The target is a helicase-associated domain-containing protein from Aphanomyces astaci, possibly a single domain of it.

Target sequence: MRTRTLATPQSSTTSRVPWDVIVATLETYKRLHGNLQVAQAFEVPVNDERWPAGAWGLRLGCRVHNLRIAKNTLHEAKRQALDAVGFEWQGPRQSISFEVKLAALTAYKAAYGHVRVPQKFTLPHAHVLWTGDELKLGCVVNKLRQSQRLRRGKKGAMPKGHVDALNDLGFEWSATMDT

Starting minibinder sequence: PSEPERPLMARIYFLRHLIRMIKRMIAELRKQDLNSPRIRREIFRLKRRLKRVQRELKRLEAQQ

A model of the two together, with the target as the first chain:
């Protein structure tokens, strides 16, 4: 049992690692991998001299994930330090499932009576579903239109079930073309 | 809904749909091997998401 206030156990690995060691570890990761797209499962190897000794065994992937989630609540000095090392606030790309896209369009239609979603329209809370900012529904609509236009009848074409679901919703495949 | 309420209602409808989706995903995972660490981790992640979405829905509903 430790004598400093005595009943206090060690903090989790992430809360015991000093901030300057976290930053140095990110710099090391970037040097070794060429990016800061740290996978959530990544741990700093133990006894690997390429890494700061204070970071050995650190679950860096989890720490990075938590920092991304906390982007808007981090102290400004910490946010600036992460920006300085080129911290990637977006994690490894997570695609938005079609079911989520359809739910968003259905909710929009229920509120507005149509599916003509403005290009800049967003729904909040993308943060609670994946690492990222708002759900940019206007961009989703544009990408769905592009996918169908560019890939109809080809490998990687949108599944018929998805096309049918969008048609049932009244989805408009063209905003600017005579189709 | 009236025109000033439409953005709020779209958010509320979307969050309600997400809650149903997440509950279905958890129910499907519970049909699989619950001794699997992978299955348990995924259920834990979904439960955390569900709680966050439910809190936000409650906050938005209070604005009506």
């Amino acid at each position: 049992m430790r004598t400093r206030t005595l009943a206090t156990p060690q903090s989790s690995t992430t809360s015991r690692v000093p901030w300057d060691v976290i930053v140095a570890t990110l710099e090391t990761y970037k040097r070794l991998h060429g990016n800061l797209q740290v996978a959530q499962a990544f741990e700093v190897p133990v006894n690997d001299e390429r890494w700061p000794a204070g970071a050995w065994g650190l679950r860096l992937g989890c720490r990075v994930h938590n920092l991304r989630i906390a982007k808007n609540t981090l102290h400004e000095a910490k946010r600036q330090a992460l920006d300085a090392v080129g911290f990637e606030w977006q994690g490894p790309r997570q695609s938005i499932s079609f079911e989520v896209k359809l739910a968003a369009l259905t909710a929009y239609k229920a509120a507005y009576g149509h599916v003509r979603v403005p290009q800049k329209f967003t729904l909040p809370h993308a943060h609670v579903l994946w690492t990222g900012d708002e759900l940019k529904l206007g961009c989703v609509v544009n990408k769905l239109r592009q996918s169908q236009r560019l890939r109809r009848g080809k490998k990687g074409a949108m599944p018929k079930g998805h096309v049918d679901a969008l048609n049932d919703l009244g989805f408009e495949w063209s905003a600017t073309m005579d189709t | 809904p009236s025109e000033p309420e439409r953005p709020l209602m779209a958010r509320i409808y979307f969050l309600r749909h997400l809650i149903r989706m997440i509950k279905r995903m958890i129910a499907e995972l519970r049909k699989q091997d619950l001794n699997s660490p992978r299955i348990r981790r995924e259920i834990f992640r979904l439960k955390r998401r569900l709680k966050r979405v439910q809190r936000e829905l409650k906050r938005l509903e209070a604005q009506q």

All structures here were modeled, so every effect on binding is a prediction, not a measurement.

## Candidate 1: M9L and F14L

Both swaps lay in the binder's first helix. M9 only grazed target A111, while F14 rested against target V100, A103, A104, L123 and L135. Predicted affinity fell sharply, and the starting design remained the baseline. L9 still grazed A111, but L14 no longer reached V100 or L135. Leucine is hydrophobic but smaller than phenylalanine, and probably underfilled this pocket.

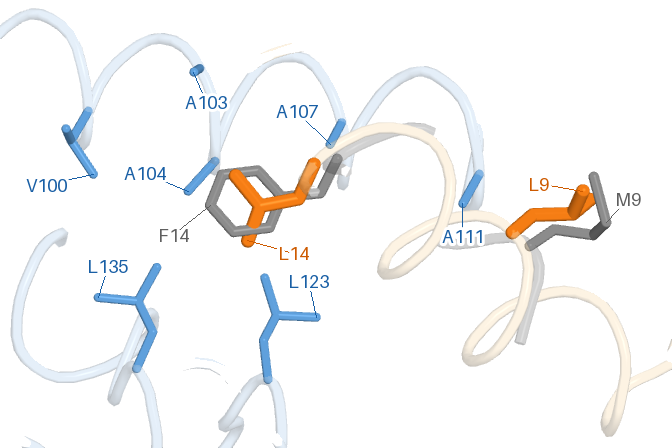
F14L and M9L near target V100, A103, A104, A111, L123 and L135, with old side chains gray, new ones orange and target residues blue. The close-ups each come from a single predicted structure, whose polar contacts are dashed; the text follows the consensus of the predictions, so the two can differ.

## Candidate 2: F14M, R24N and L60K

Besides replacing the pocket residue F14, this candidate changed binder R24, which formed a salt bridge with target E99, and second-helix L60, which had no lasting contact. The set was computed to be strongly unfavorable and was dropped. No reliable bound arrangement emerged. Flexible methionine lacks a ring's flat face, and neutral asparagine cannot form a salt bridge, so either loss could have mattered.

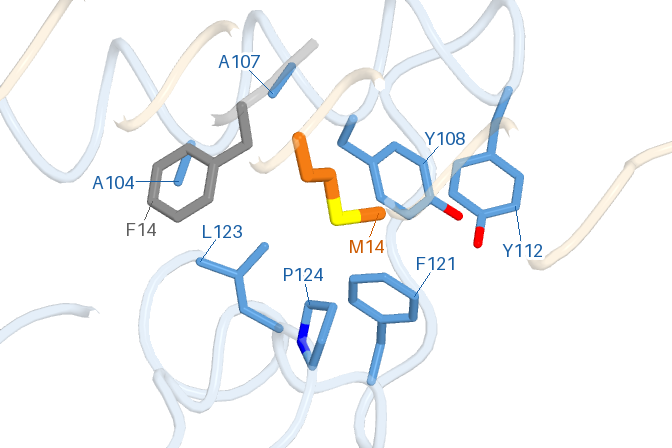
F14M with target A104, A107, Y108, Y112, F121, L123 and P124.

## Candidate 3: F14A and E56R

Binder F14 was cut back to alanine, and E56, which lay against target H125 from the second helix, had its charge reversed. The pair was expected to hurt badly and was not kept. The binder could not be placed with confidence. A lone methyl group would leave the pocket largely empty, though the charge reversal may also have contributed.

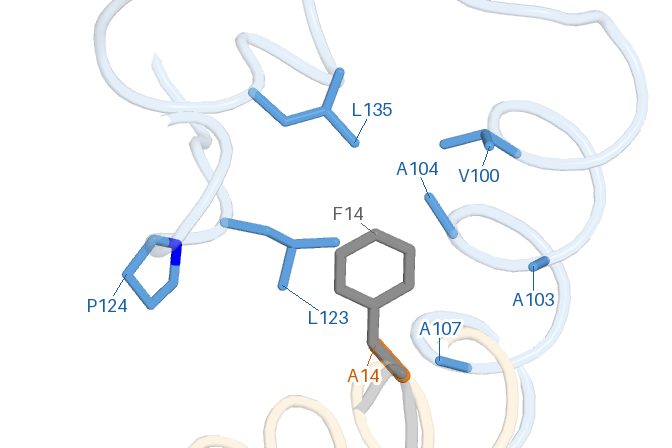
F14A laid onto the baseline pose, with target V100, A103, A104, L123 and L135.

## Candidate 4: M9T, F14I and L15N

These first-helix swaps replaced binder F14 along with M9 and L15, which brushed target A111 and H125, respectively. Predicted affinity dropped steeply, leaving the baseline unchanged. The modeled placement was uncertain. Isoleucine branches close to the backbone and probably lacked the ring's reach, while threonine and asparagine tend to weaken helices.

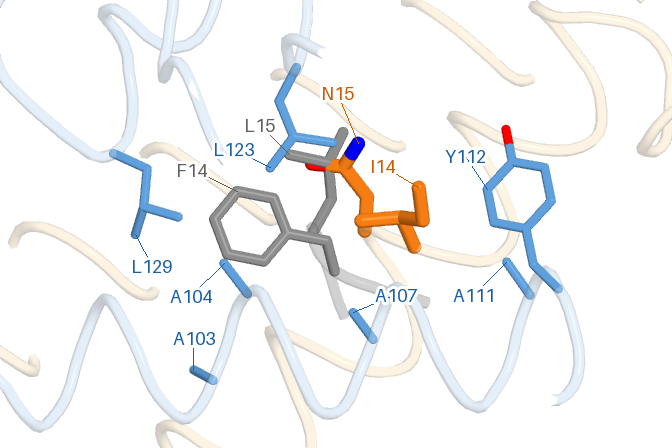
F14I and L15N with target A103, A104, A107, A111, L123 and L129.

## Candidate 5: F14E and R24K

An acid replaced binder F14 in the pocket, and lysine replaced R24 opposite target E99. This combination was computed to be highly unfavorable and was set aside. It yielded no trustworthy complex. Lysine preserves the positive charge, so suspicion fell mainly on glutamate, which is costly to bury among hydrophobic side chains.

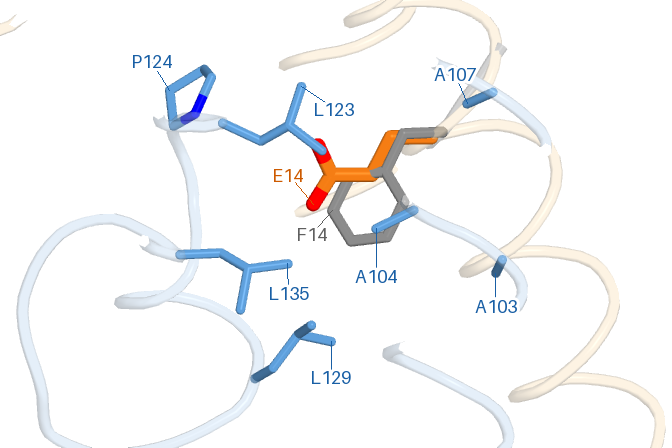
F14E laid onto the baseline pose, with target A103, A104, A107, L123 and L135.

## Candidate 6: P7E and I39V

Binder P7, early in the first helix, lightly touched target Y112, while I39 in the second had no regular partner. Predicted affinity rose, and both swaps entered the baseline.

E7 skimmed target Y112, T122 and P124, and V39 stayed off the interface. The unchanged binder residue E3 now packed against Y112 and hydrogen-bonded to it. Removing proline may have let the start of the helix settle against the target, although neither swap was tested alone.

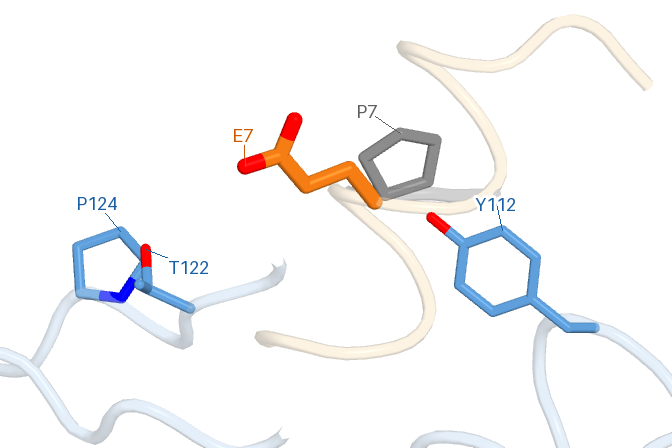
P7E with target Y112, T122 and P124.

## Candidate 7: M9N and F14V

In the new baseline, binder M9 packed against target A111, and F14 occupied the same pocket as before. Replacing both was expected to hurt severely, so neither swap was retained. There was no dependable pose to inspect. Valine was probably too short for the pocket, and polar asparagine would be a poor partner for an alanine methyl group.

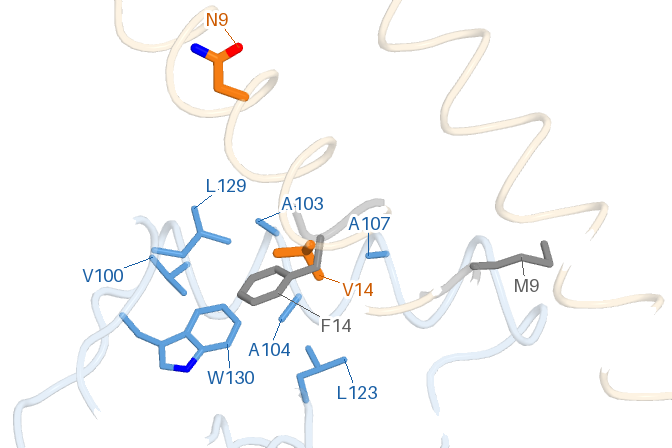
F14V and M9N with target V100, A103, A104, A107, L123 and L129.

## Candidate 8: F14Y and M21I

This candidate added a hydroxyl to the ring of binder F14 and changed M21, which lay against target E99 and V100 farther along the first helix. Predicted affinity was essentially unchanged, and the baseline stood.

Y14 kept V100, A104, L123 and L135 but lost A103, while I21 retained methionine's partners. Tyrosine was the first replacement at 14 to avoid a large predicted loss, suggesting that the pocket favored an aromatic ring.

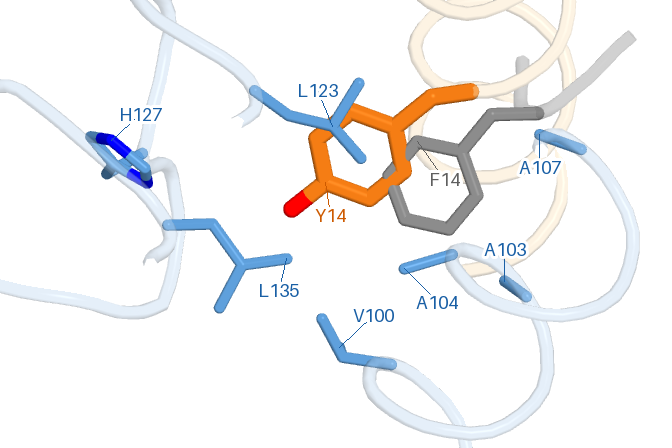
F14Y with target V100, A103, A104, L123 and L135.

## Candidate 9: M21I

Here binder M21, beside target E99 and V100, was changed with F14 left in place. The swap was computed to be favorable and joined the baseline.

I21 touched the same residues, but the binder shifted on the target. The contacts alone did not explain the gain, though a stiffer, branched side chain may have seated better against V100. Comparison with candidate 8 suggested that F14Y had canceled this benefit, perhaps because its hydroxyl suited the nonpolar pocket poorly.

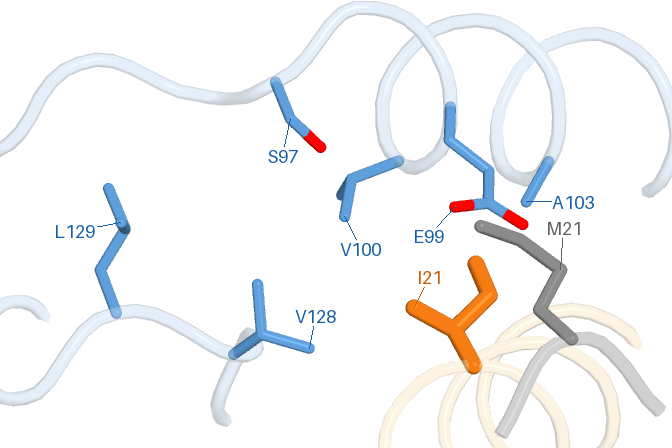
M21I with target S97, E99, V100, A103, V128 and L129.

## Candidate 10: F14V, R49S and R52H

In the shifted baseline, binder F14 contacted target V100, A103, A104 and L123. On the second helix, R49 hydrogen-bonded to the backbone of target H127 and leaned on H127 and W130, while R52 had no persistent contact. Predicted affinity plunged, and the swaps were discarded. No convincing placement was found. Sharing F14V with candidate 7 pointed toward the missing ring, without clearing the other swaps.

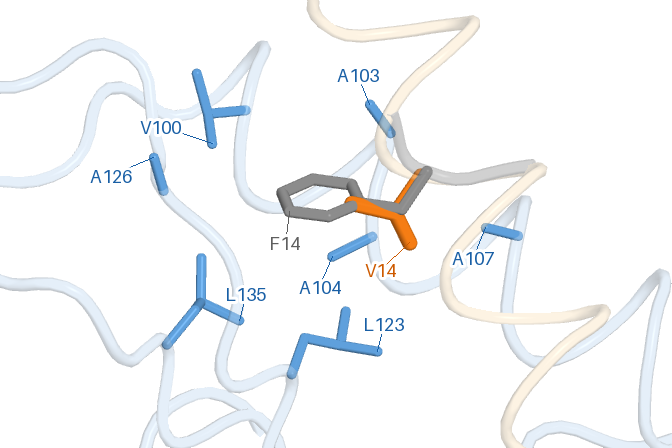
F14V laid onto the baseline pose, with target V100, A103, A104, L123 and L135.

## Candidate 11: A10V, L15Q and R49A

Binder A10 faced target A107, Y108, A111, Y112 and L123 but scarcely reached them. L15 grazed target H125, and R49 held its hydrogen bond to the H127 backbone. Together the swaps were expected to help, and all were carried forward.

V10 packed against the residues alanine had only approached, and against target F121 too. Q15 had no stable contact, A49 met target V128, and binder M25 gained packing with target L129. Filling a hydrophobic gap at position 10 was a plausible explanation, but no variant isolated it. The R49 hydrogen bond was evidently dispensable in this combination.

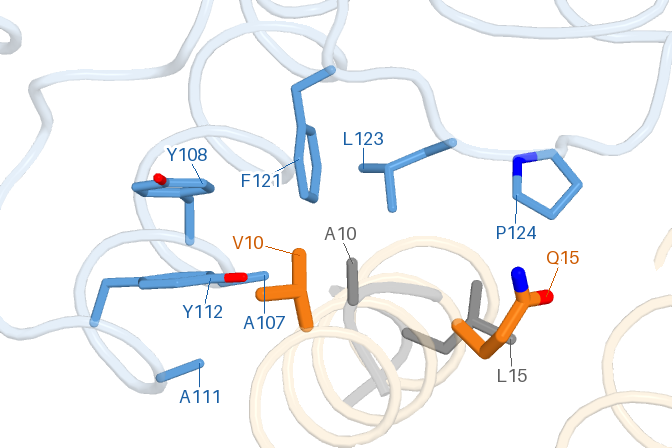
A10V and L15Q with target A107, Y108, A111, Y112, F121 and L123.

## Candidate 12: R11A, Y13R and R45E

Binder R11 rested on target P124, and Y13 covered target A107, A110 and A111. From the second helix, R45 packed against target V128 and hydrogen-bonded to its backbone. The changes were computed to be very unfavorable and were not adopted.

The resulting pose was too uncertain to interpret. Alanine would shorten the reach toward P124, arginine would bring charge to a nonpolar patch, and glutamate could not donate arginine's hydrogen bond. Any of these might have been responsible.

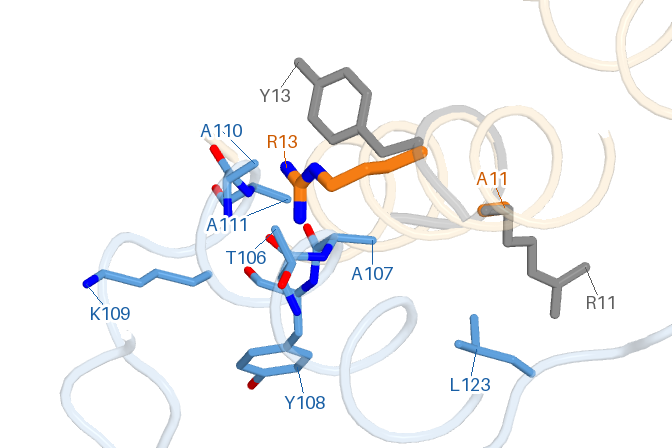
Y13R and R11A laid onto the baseline pose, with target A107, A110, A111 and L123.

## Candidate 13: R11Y

Binder R11, lying against P124 on a target strand, was replaced by tyrosine. Predicted affinity held about level, so arginine stayed. Y11 kept P124 and also reached target L123. This position apparently did not need a positive charge, and the extra contact brought no clear gain.

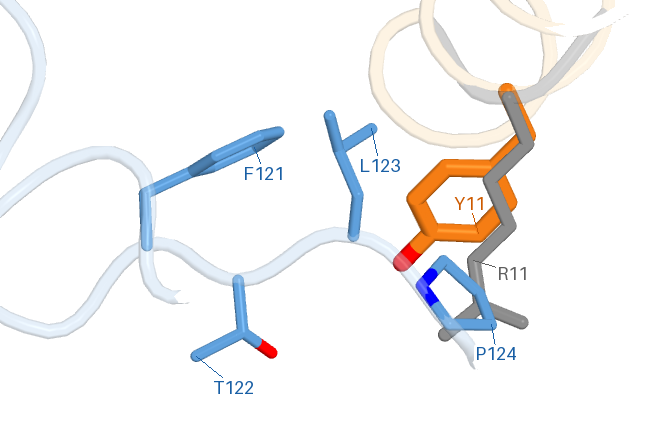
R11Y with target F121, T122, L123 and P124, the old binder laid onto the new pose.

## Candidate 14: R52M and R59E

On the binder's second helix, R52 just reached target A126 and H127, and R59 made no consistent contact. The pair was computed to be roughly neutral and was left out. M52 only brushed H127, and E59 remained unengaged. Both positions were probably too peripheral for their charges to matter much.

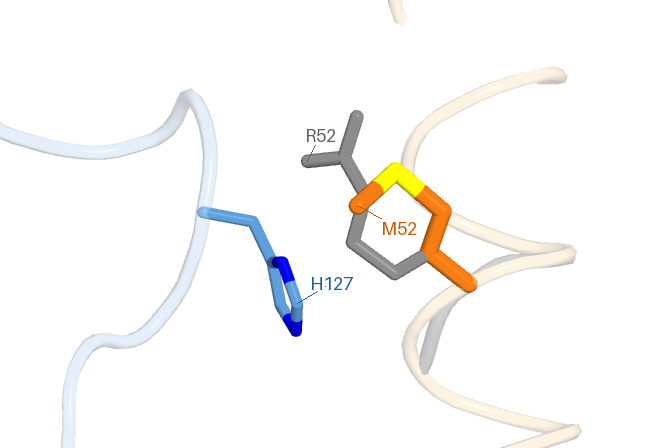
R52M with target H127, the old binder laid onto the new pose.

## Candidate 15: E3P, R38V and L46M

Binder E3 packed against target Y112 and hydrogen-bonded to it, whereas second-helix R38 and L46 had no steady partners. The swaps were expected to make little difference, and the baseline was retained.

P3 lost the hydrogen bond and merely grazed Y112, while V38 and M46 stayed uninvolved. Binder I22 gained packing with target L129. Either the hydrogen bond was worth little or the new packing offset its loss.

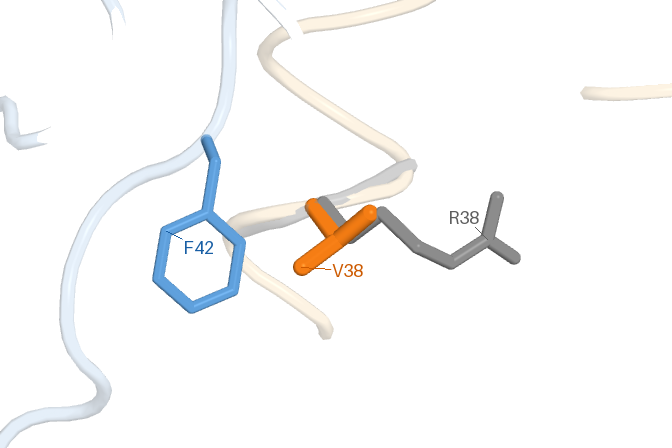
R38V with target F42, the old binder laid onto the new pose.

## Candidate 16: E3W, H17T and R52Y

These swaps replaced binder E3 at target Y112, H17 against target A103, and R52 at the fringe of target A126 and H127. Predicted affinity fell substantially, and none was kept.

W3 packed on Y112 without the hydrogen bond, T17 still touched A103, and Y52 had no lasting contact. The binder shifted, and its A49 lost target V128. Since positions 3 and 52 had tolerated other swaps, the smaller, less helix-friendly T17 was a suspect, but the bulky new rings could also have displaced the binder.

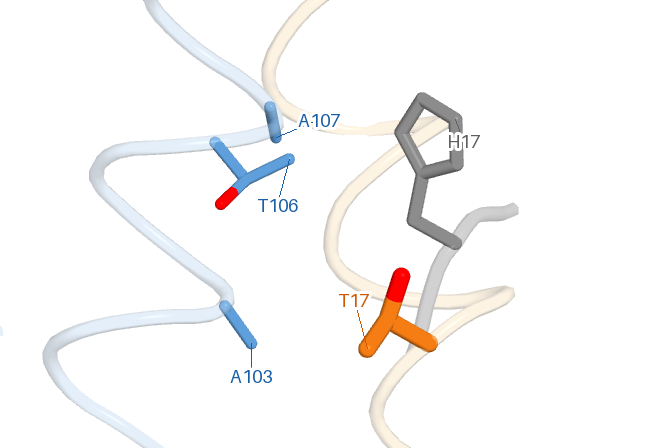
H17T with target A103, T106 and A107.

## The resulting design and the target's preferences

Candidate 11 was the best overall, carrying P7E, A10V, L15Q, M21I, I39V and R49A. Its predicted affinity was far above that of the start, and its interface was modeled with confidence.

Final sequence: PSEPERELMVRIYFQRHLIRIIKRMIAELRKQDLNSPRVRREIFRLKRALKRVQRELKRLEAQQ

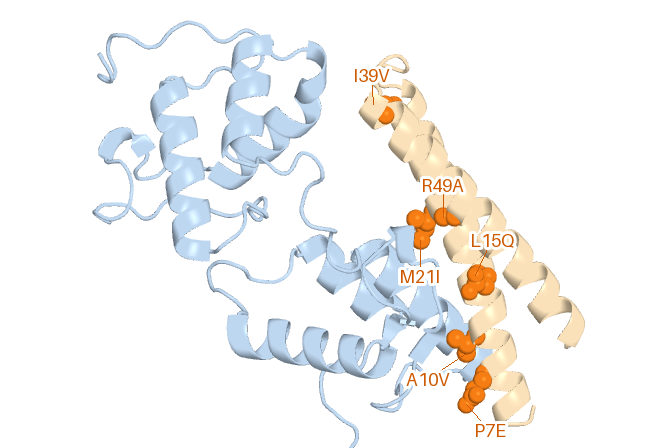
The final complex, with the target pale blue, the binder pale orange and side chains that differ from the start as orange spheres.

The predictions favor a binder whose first helix presents a closely fitted hydrophobic face. At its center they favor phenylalanine at 14, which finally contacted target V100, A103, A104, L123, W130 and L135. Every candidate with a nonaromatic residue there fared far worse, though each carried other swaps too. On either side, they favor compact, branched side chains: isoleucine at 21 against target E99 and V100, the only gain traced to a single swap, and probably valine at 10 in the hollow around target Y108, Y112 and F121.

Around this core, the models support keeping binder Y13 and H17 over the target's alanine-rich helix, M9 on A111, and L18 and M25 on V100 and L129, respectively. Arginine or tyrosine served at binder position 11, against target P124. Polar contacts lined the edges, with binder E3 bonding to target Y112, R6 to the A111 backbone, R24 to E99 and R45 to the V128 backbone beside binder A49. Their individual value was not established.

The predictions argue against shrinking or charging position 14 and, more tentatively, against proline at 7 or replacing Y13, H17 and R45. They offer little reason to vary outlying second-helix positions such as 38, 46 and 59.